A tryptophan on a beta strand is the landmark of this site on the Bacillus phage ABA sandwich domain-containing protein. Around it lie a loop mixing acidic and hydrophobic residues and helices bearing leucines and lysines. The binder is an antibody Fv. Wherever I describe an effect on binding, I mean a computed prediction, and the structures are likewise modelled rather than measured.

Target: MRSNAVINELIQDRLFNGYKKKITPDECFELLGDIVADELAFDNDGKVVNLKNFAGEMSLALQVVEKLQKDYGLNFYLSREHDFIGLEDWCASFDEYEAWAEKPEKATCLAALKALKIR

Starting Fv: VH: QVQLVESGGGVVQPGRSLRLSCAASGFKSFLYDMHWVRQAPGKGLEWVAIIDGLFDDKYYADSVKGRFTISRDNSKNTLHLQMNSLRAEDTAIYYCARDRYPVIDGVLGGLMDVWGQGTTVTVSS VL: QSVLTQPPSVSEAPRQRVTISCSGSSSNIGGSDVNWYQQFPGKAPKLLIYYNNKRPSGVSDRFSGSKSGTSASLAISGLQSEDEAYYYCAAWDSSLNVIVFGGGTKLTVL

In silico complex, binder last:
Amino acid sequence: MRSNAVINELIQDRLFNGYKKKITPDECFELLGDIVADELAFDNDGKVVNLKNFAGEMSLALQVVEKLQKDYGLNFYLSREHDFIGLEDWCASFDEYEAWAEKPEKATCLAALKALKIR
Amino acid sequence: QVQLVESGGGVVQPGRSLRLSCAASGFKSFLYDMHWVRQAPGKGLEWVAIIDGLFDDKYYADSVKGRFTISRDNSKNTLHLQMNSLRAEDTAIYYCARDRYPVIDGVLGGLMDVWGQGTTVTVSS
Amino acid sequence: QSVLTQPPSVSEAPRQRVTISCSGSSSNIGGSDVNWYQQFPGKAPKLLIYYNNKRPSGVSDRFSGSKSGTSASLAISGLQSEDEAYYYCAAWDSSLNVIVFGGGTKLTVL
Repeated sequence: MRSNAVINELIQDRLFNGYKKKITPDECFELLGDIVADELAFDNDGKVVNLKNFAGEMSLALQVVEKLQKDYGLNFYLSREHDFIGLEDWCASFDEYEAWAEKPEKATCLAALKALKIR
Repeated sequence: QVQLVESGGGVVQPGRSLRLSCAASGFKSFLYDMHWVRQAPGKGLEWVAIIDGLFDDKYYADSVKGRFTISRDNSKNTLHLQMNSLRAEDTAIYYCARDRYPVIDGVLGGLMDVWGQGTTVTVSS
Repeated sequence: QSVLTQPPSVSEAPRQRVTISCSGSSSNIGGSDVNWYQQFPGKAPKLLIYYNNKRPSGVSDRFSGSKSGTSASLAISGLQSEDEAYYYCAAWDSSLNVIVFGGGTKLTVL
């Protein structure tokens, strides 16, 4: 299966305007007041942001839904059922942009990335 | 209903080219990873190529790199395999197949849940 | 030579059980899910088992899959003549960056 970390980074980058950067201990101390990380996520204004586990937590995946609805007006659908071929998984879609996964939060984030593919 | 139909196979001489097509219906193929898989007469399955559903990244088996090109025409919902510099060992039935999951960061899914009926390519002099 | 090793053929009497092995390595079966395909002569392959051990809704519960370490196994119980086919295992190989298939196993019901 695809890594949640890669999905989360792509969601942050494409939808929430962030990037990741290696930092030195001195930089970590300057930013956070302690030396607790060697890599941080930043927004385009250079402010530290938390890299959220969108694909691993449904409450965070719903923030992706809200953002896509706000920014692009897309309708969200989520179902669990067998498709025509007889496989059973979660299917999420933003309008026609569908994706399947074993977890609904992961299907949601994958569908979001497909919807962003043409934007 | 979800369906894949291949066409474009035929008999050609070595060194020539063929272009295979795969018409998809019942789903939008550009949202999915799509594969070509081949089967030489009396032999097993051999994976040939993939185009991914997120980034349109393309990957090829070593045996066809530089000679074959996978592509798709989203307006016609079709997948293509351009086969150049054909060799006798390319003789096979060629299947297109849908992968259920998109590739991220170059990792392939490999769960081919829908297959076409195949189209036969014969390369002989 | 296929990357995943399957016996070329297996046979067993009706109503009995047979297993088909699939041996690989840490770069494929050891790190990736195994899928199984059934192929009747003159027909396209069909997905039989996915995610190592799951069945599509139209596949009989006589078919079961398992995975341990770098090997996978397909078991077929209550053998019937309509089970005669070729069976292929497949997995992603992270060192080759390709999908690898087993060589296929011909099942004969005696």

HC and LC mark the antibody's heavy and light chains, each numbered sequentially as shown. Every variant is built on and compared with the running best, initially the starting Fv.

LC P56Y, in CDR-L2, makes predicted binding much weaker. The proline rests against target L87, whereas the tyrosine variant cannot be placed reliably on the target. A compact ring probably fits beside this target loop better than a bulky aromatic, so the proline stays.

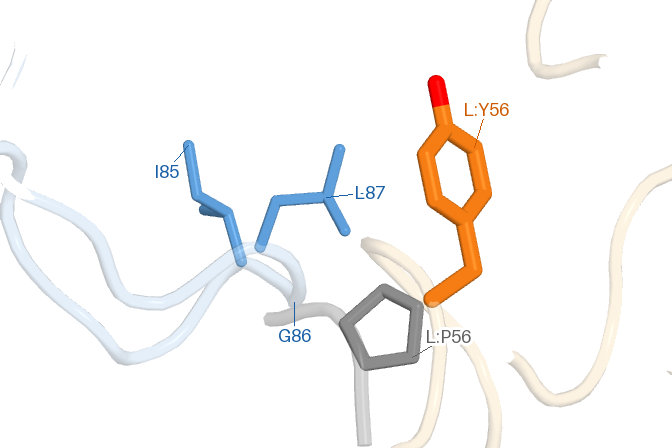
LC P56Y is shown with the old side chain in gray, the new one in orange, and target I85, G86 and L87 in blue. These views use one predicted model apiece and draw its polar contacts as dashes; the discussion ignores those that don't recur across predictions.

HC D56E, in CDR-H2, leaves predicted binding about the same. Both acids form a salt bridge with target K117, and the longer glutamate also lies against it, while HC V114 loses contact with target I85. The extra reach brings no apparent benefit, and aspartate is kept.

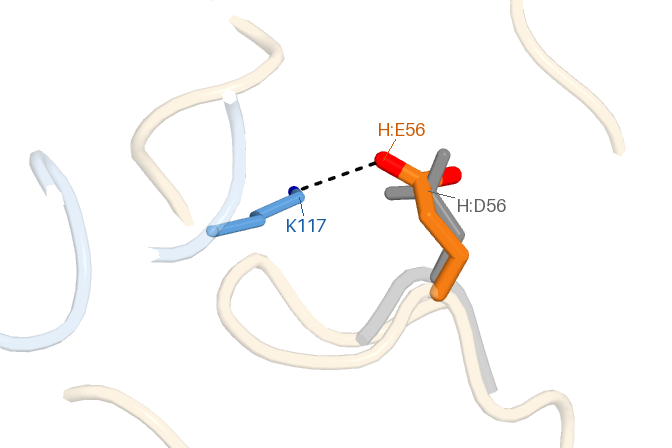
HC D56E is shown beside target K117.

HC R100T, in CDR-H3, is expected to reduce affinity sharply. The arginine forms salt bridges with target D83 and D89 and lies against target L87 and W100. The threonine variant yields no dependable model of the complex and is dropped. A short, neutral side chain presumably cannot replace either the charge pairing or the long contact surface.

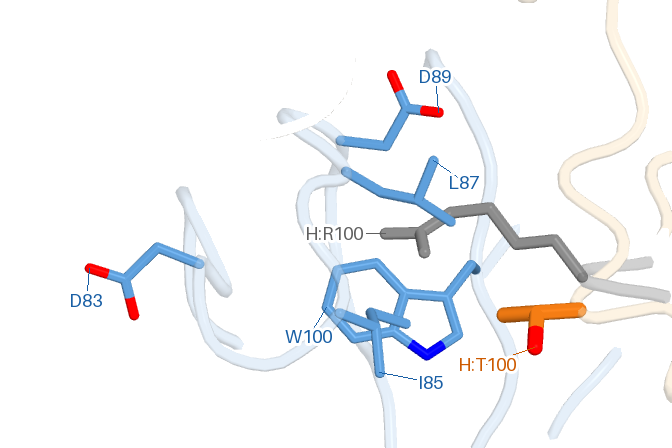
HC R100T appears among target D83, I85, L87, D89 and W100.

With HC F55M, in CDR-H2, predicted affinity hardly moves. Phenylalanine sits against target L10, while methionine only grazes target L10 and R14, and the contact between HC V114 and target I85 disappears. The aromatic ring seems dispensable here, but the substitution gains nothing and is not kept.

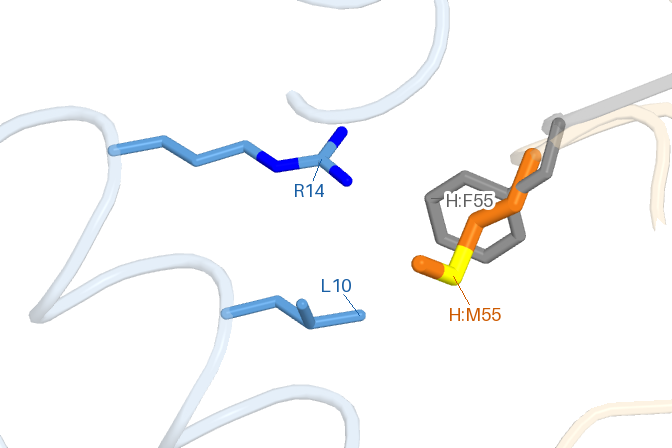
HC F55M is drawn with target L10 and R14.

HC V107R, in CDR-H3, has no clear effect on predicted binding. Valine just brushes target R2. Arginine lies along target M1 and R2 and hydrogen bonds to the M1 backbone, but bringing two positive charges together may offset those gains. Valine remains.

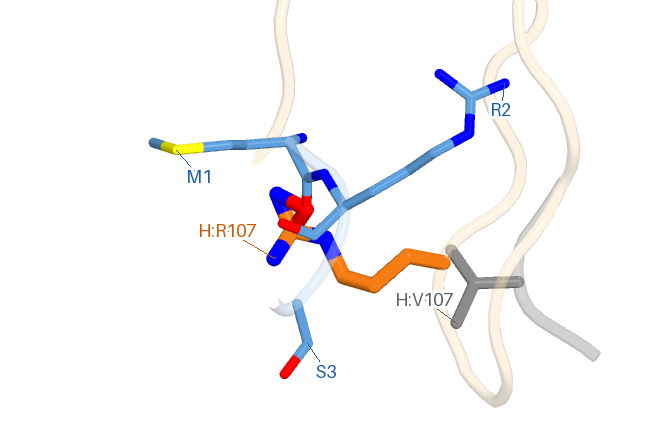
HC V107R is shown near target M1, R2 and S3.

For HC F30G, in CDR-H1, expected affinity is essentially unchanged. This position hydrogen bonds to target K117 through its backbone, which glycine does too. That likely explains why losing the ring is tolerated, and the running best stands.

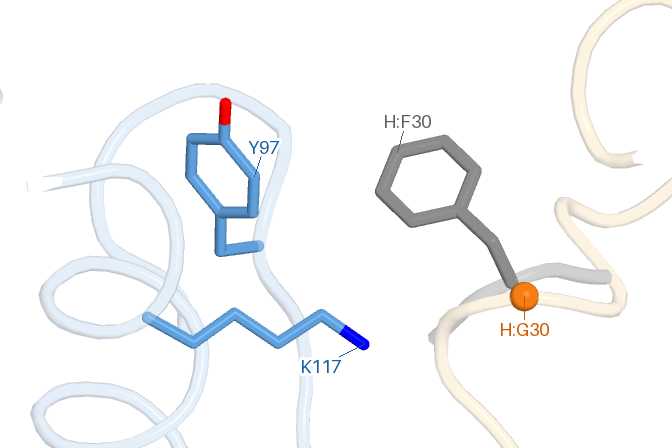
HC F30G appears with target Y97 and K117.

HC P102L, in CDR-H3, is predicted to bind about as well as the running best. Proline's backbone hydrogen bond to target R2 gives way to a leucine contact with target K114. It looks like an even trade, and it is not carried forward.

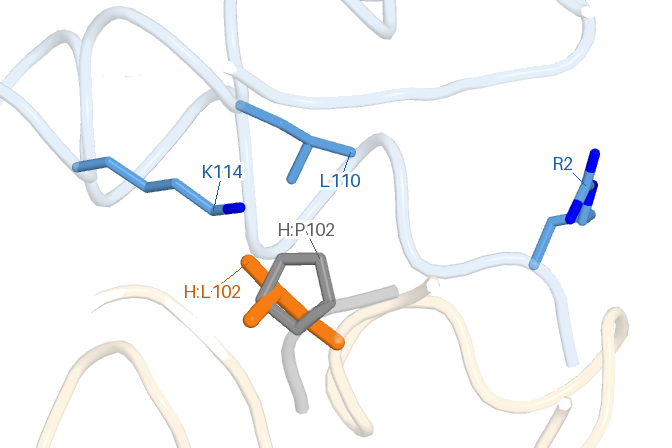
HC P102L is drawn with target R2, L110 and K114.

Predicted binding is far weaker with HC L31P, in CDR-H1. Leucine lies against target Y97 and K114 and makes a backbone hydrogen bond to the latter. The proline variant has no trustworthy bound model and is discarded. Its constrained backbone may distort the loop that presents these contacts.

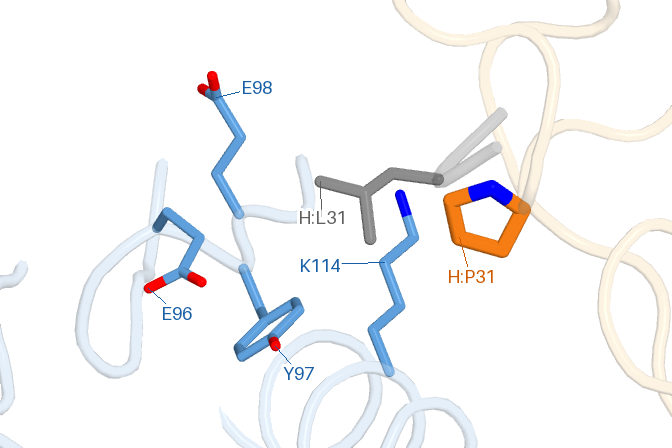
HC L31P is shown alongside target E96, Y97, E98 and K114.

HC Y32K, also in CDR-H1, is expected to reduce affinity greatly. Tyrosine hydrogen bonds to target E98 and W100 and rests against E98. Lysine might seem a natural partner for a glutamate, but no reliable complex emerges. The site probably needs the flat ring and well-placed hydroxyl, so tyrosine stays.

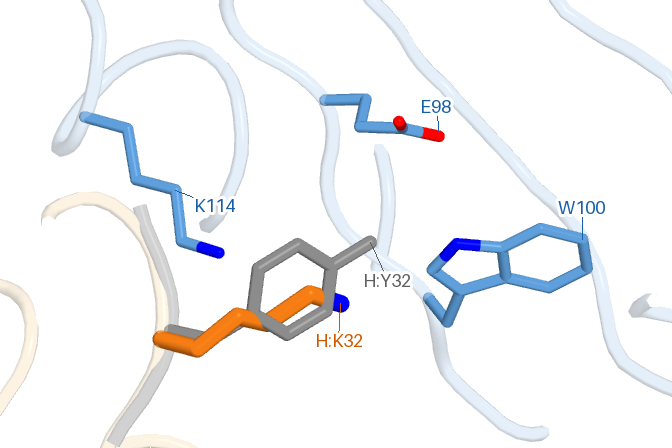
HC Y32K appears beside target E98, W100 and K114.

With HC P102T, in CDR-H3, predicted binding is stronger, and this variant becomes the running best. Proline's backbone hydrogen bond to target R2 is replaced by only glancing contact with target L110 and K114, which does not explain the gain. Since leucine made no difference, simply removing proline seems insufficient; a small polar side chain may suit the position better.

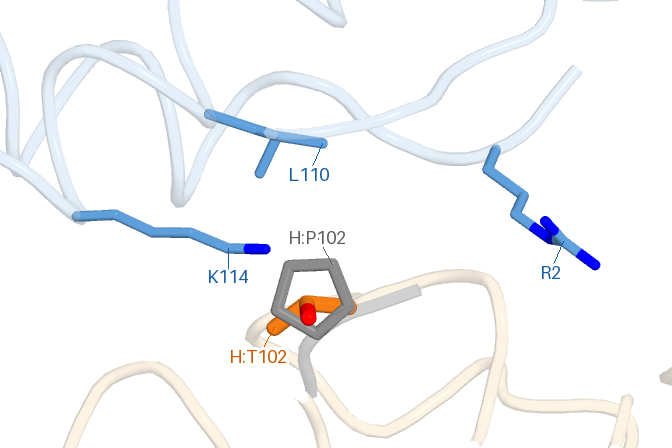
HC P102T is shown with target R2, L110 and K114.

HC I104V, further along CDR-H3, leaves computed affinity much as it was. Both residues nestle against target V6 and I7, so this hydrophobic helix surface apparently accepts a slightly smaller branched side chain. Isoleucine is retained.

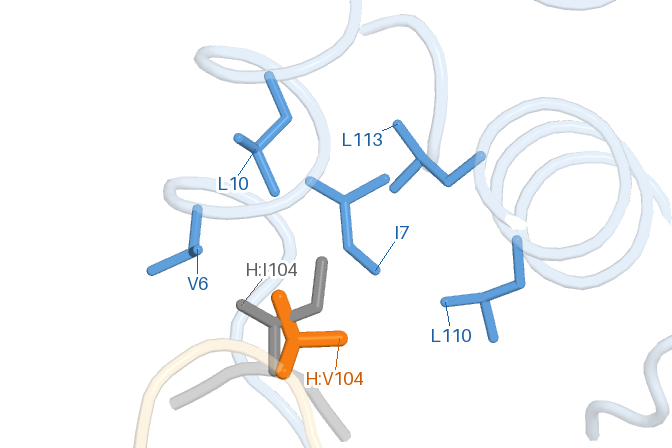
HC I104V is drawn among target V6, I7, L10, L110 and L113.

LC S57P, in CDR-L2, weakens predicted binding and is set aside. Serine contacts target G86 and shares a backbone-to-backbone hydrogen bond with it. Proline, which has no amide hydrogen, keeps the contact but loses the bond, a plausible cause of the decline. Elsewhere, HC K28 gains a salt bridge with target E96, but HC I104, HC V107 and LC P56 lose contact with target V6, R2 and G86, respectively.

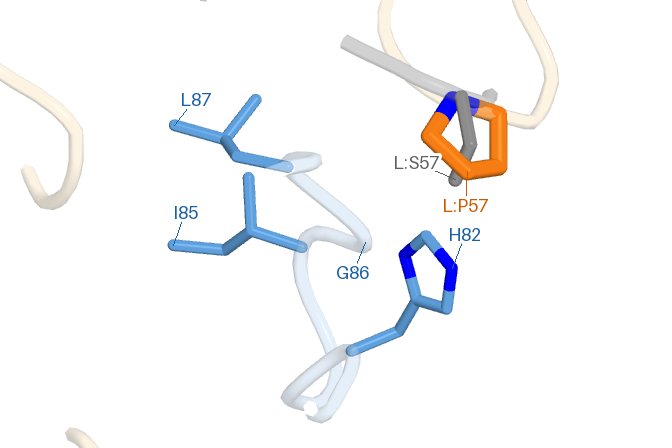
LC S57P appears next to target H82, I85, G86 and L87.

HC V107E, in CDR-H3, is expected to enhance affinity and joins HC P102T in the running best. In the threonine background, valine lies against target R2, whereas glutamate only skims target M1, R2 and S3. HC K28 also loses contact with target E96. Closer packing is therefore an unlikely explanation. Attraction to the positive charge around target R2 is plausible, and would fit arginine's failure to help here.

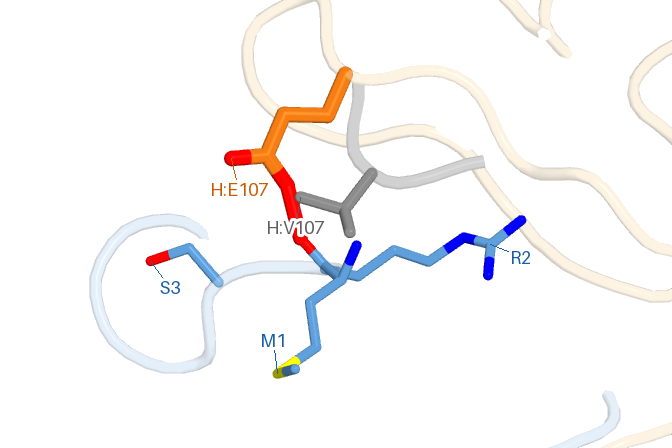
HC V107E is shown near target M1, R2 and S3.

Back in CDR-H1, HC L31E gives much weaker predicted binding and is rejected. The backbone hydrogen bond to target K114 survives, but leucine's packing against target Y97 and K114 is gone, as is that of HC Y32 against target E98 and W100. Repulsion from target E96 and E98 may be unsettling both antibody residues.

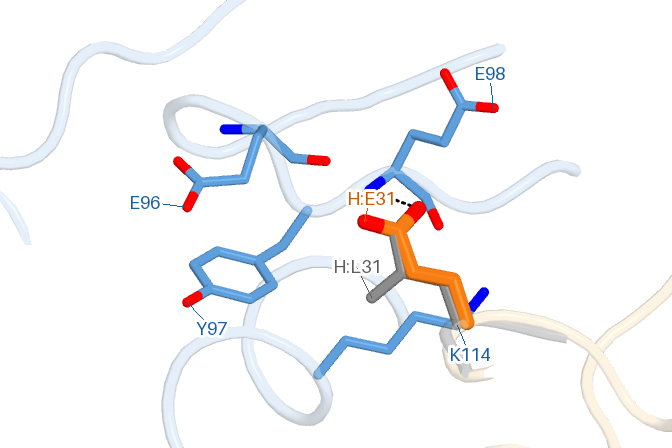
HC L31E is drawn with target E96, Y97, E98 and K114.

At the same position, HC L31N gives stronger predicted binding and is carried forward. Asparagine gives up leucine's packing against target K114 but keeps the backbone bond to it and the contact with target Y97. It adds hydrogen bonds to the backbone of target E96 and E98 and lies against E98, while HC F30 settles onto target E96 and Y97. A neutral amide seems able to pair with this backbone without glutamate's charge or proline's constraint.

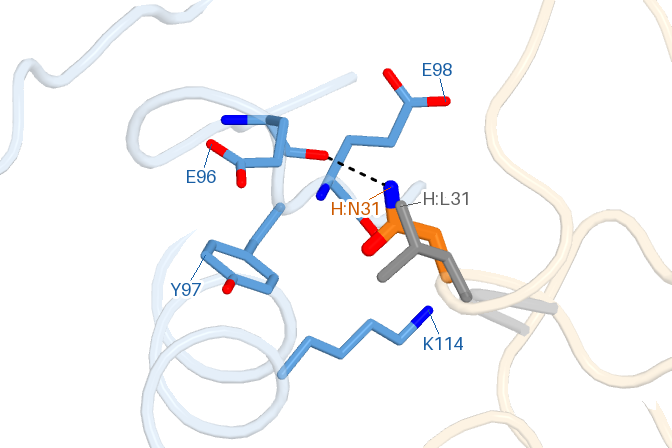
HC L31N appears with target E96, Y97, E98 and K114.

HC L111N, in CDR-H3, is expected to reduce affinity, so leucine stays. Leucine sits against target L87, while asparagine finds no lasting partner on the target, and LC Y50 loses its hydrogen bond to the target E88 backbone. A polar amide is probably a poor match for this hydrophobic spot.

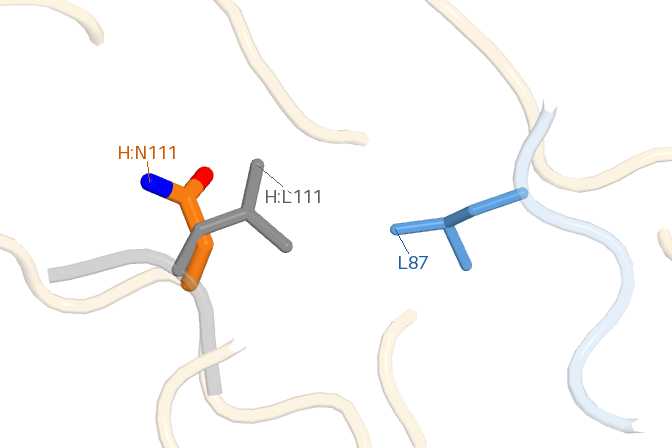
HC L111N is shown beside target L87.

The best design overall combines HC L31N, P102T and V107E, and its predicted binding is much stronger than that of the starting Fv.

Final Fv: VH: QVQLVESGGGVVQPGRSLRLSCAASGFKSFNYDMHWVRQAPGKGLEWVAIIDGLFDDKYYADSVKGRFTISRDNSKNTLHLQMNSLRAEDTAIYYCARDRYTVIDGELGGLMDVWGQGTTVTVSS VL: QSVLTQPPSVSEAPRQRVTISCSGSSSNIGGSDVNWYQQFPGKAPKLLIYYNNKRPSGVSDRFSGSKSGTSASLAISGLQSEDEAYYYCAAWDSSLNVIVFGGGTKLTVL

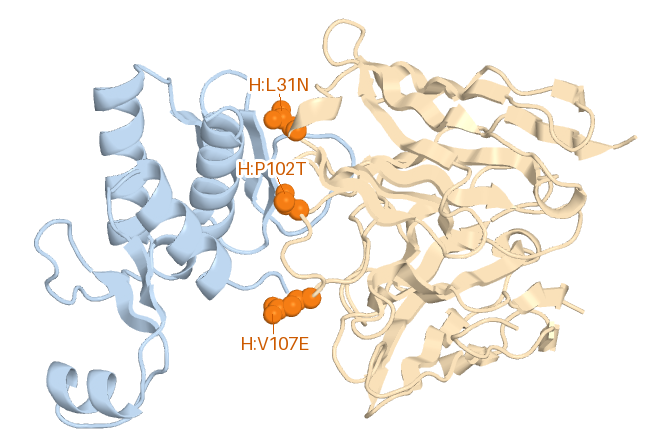
The final complex is shown with the target in pale blue, the binder in pale orange, and the side chains from HC L31N, P102T and V107E as orange spheres.

Taken together, the predictions favor a binder that engages the target's loop, strand and helices with different chemistry. At the loop, they favor arginine at HC 100 to pair with target D83 and D89, and hydrophobic cover for target L87 from HC L111, LC Y50 and the compact LC P56. LC 57 should keep a backbone able to hydrogen bond to target G86. Along the strand, they favor a neutral amide at HC 31 for the backbone of target E96 and E98, and tyrosine at HC 32 for target E98 and W100.

Toward the helices and N-terminus, the preference is for threonine at HC 102, which in the confidently modelled final complex hydrogen bonds to target K114 and, through its own backbone, to target R2. A branched hydrophobic residue suits HC 104, and glutamate is favored at HC 107, where it ends up against target S3. HC 30, 55 and 56 tolerate the substitutions tried in the starting background. The predictions argue against proline at HC 31 or LC 57, an acid at HC 31, lysine at HC 32, a bulky aromatic at LC 56, a short neutral residue at HC 100, and a polar amide at HC 111.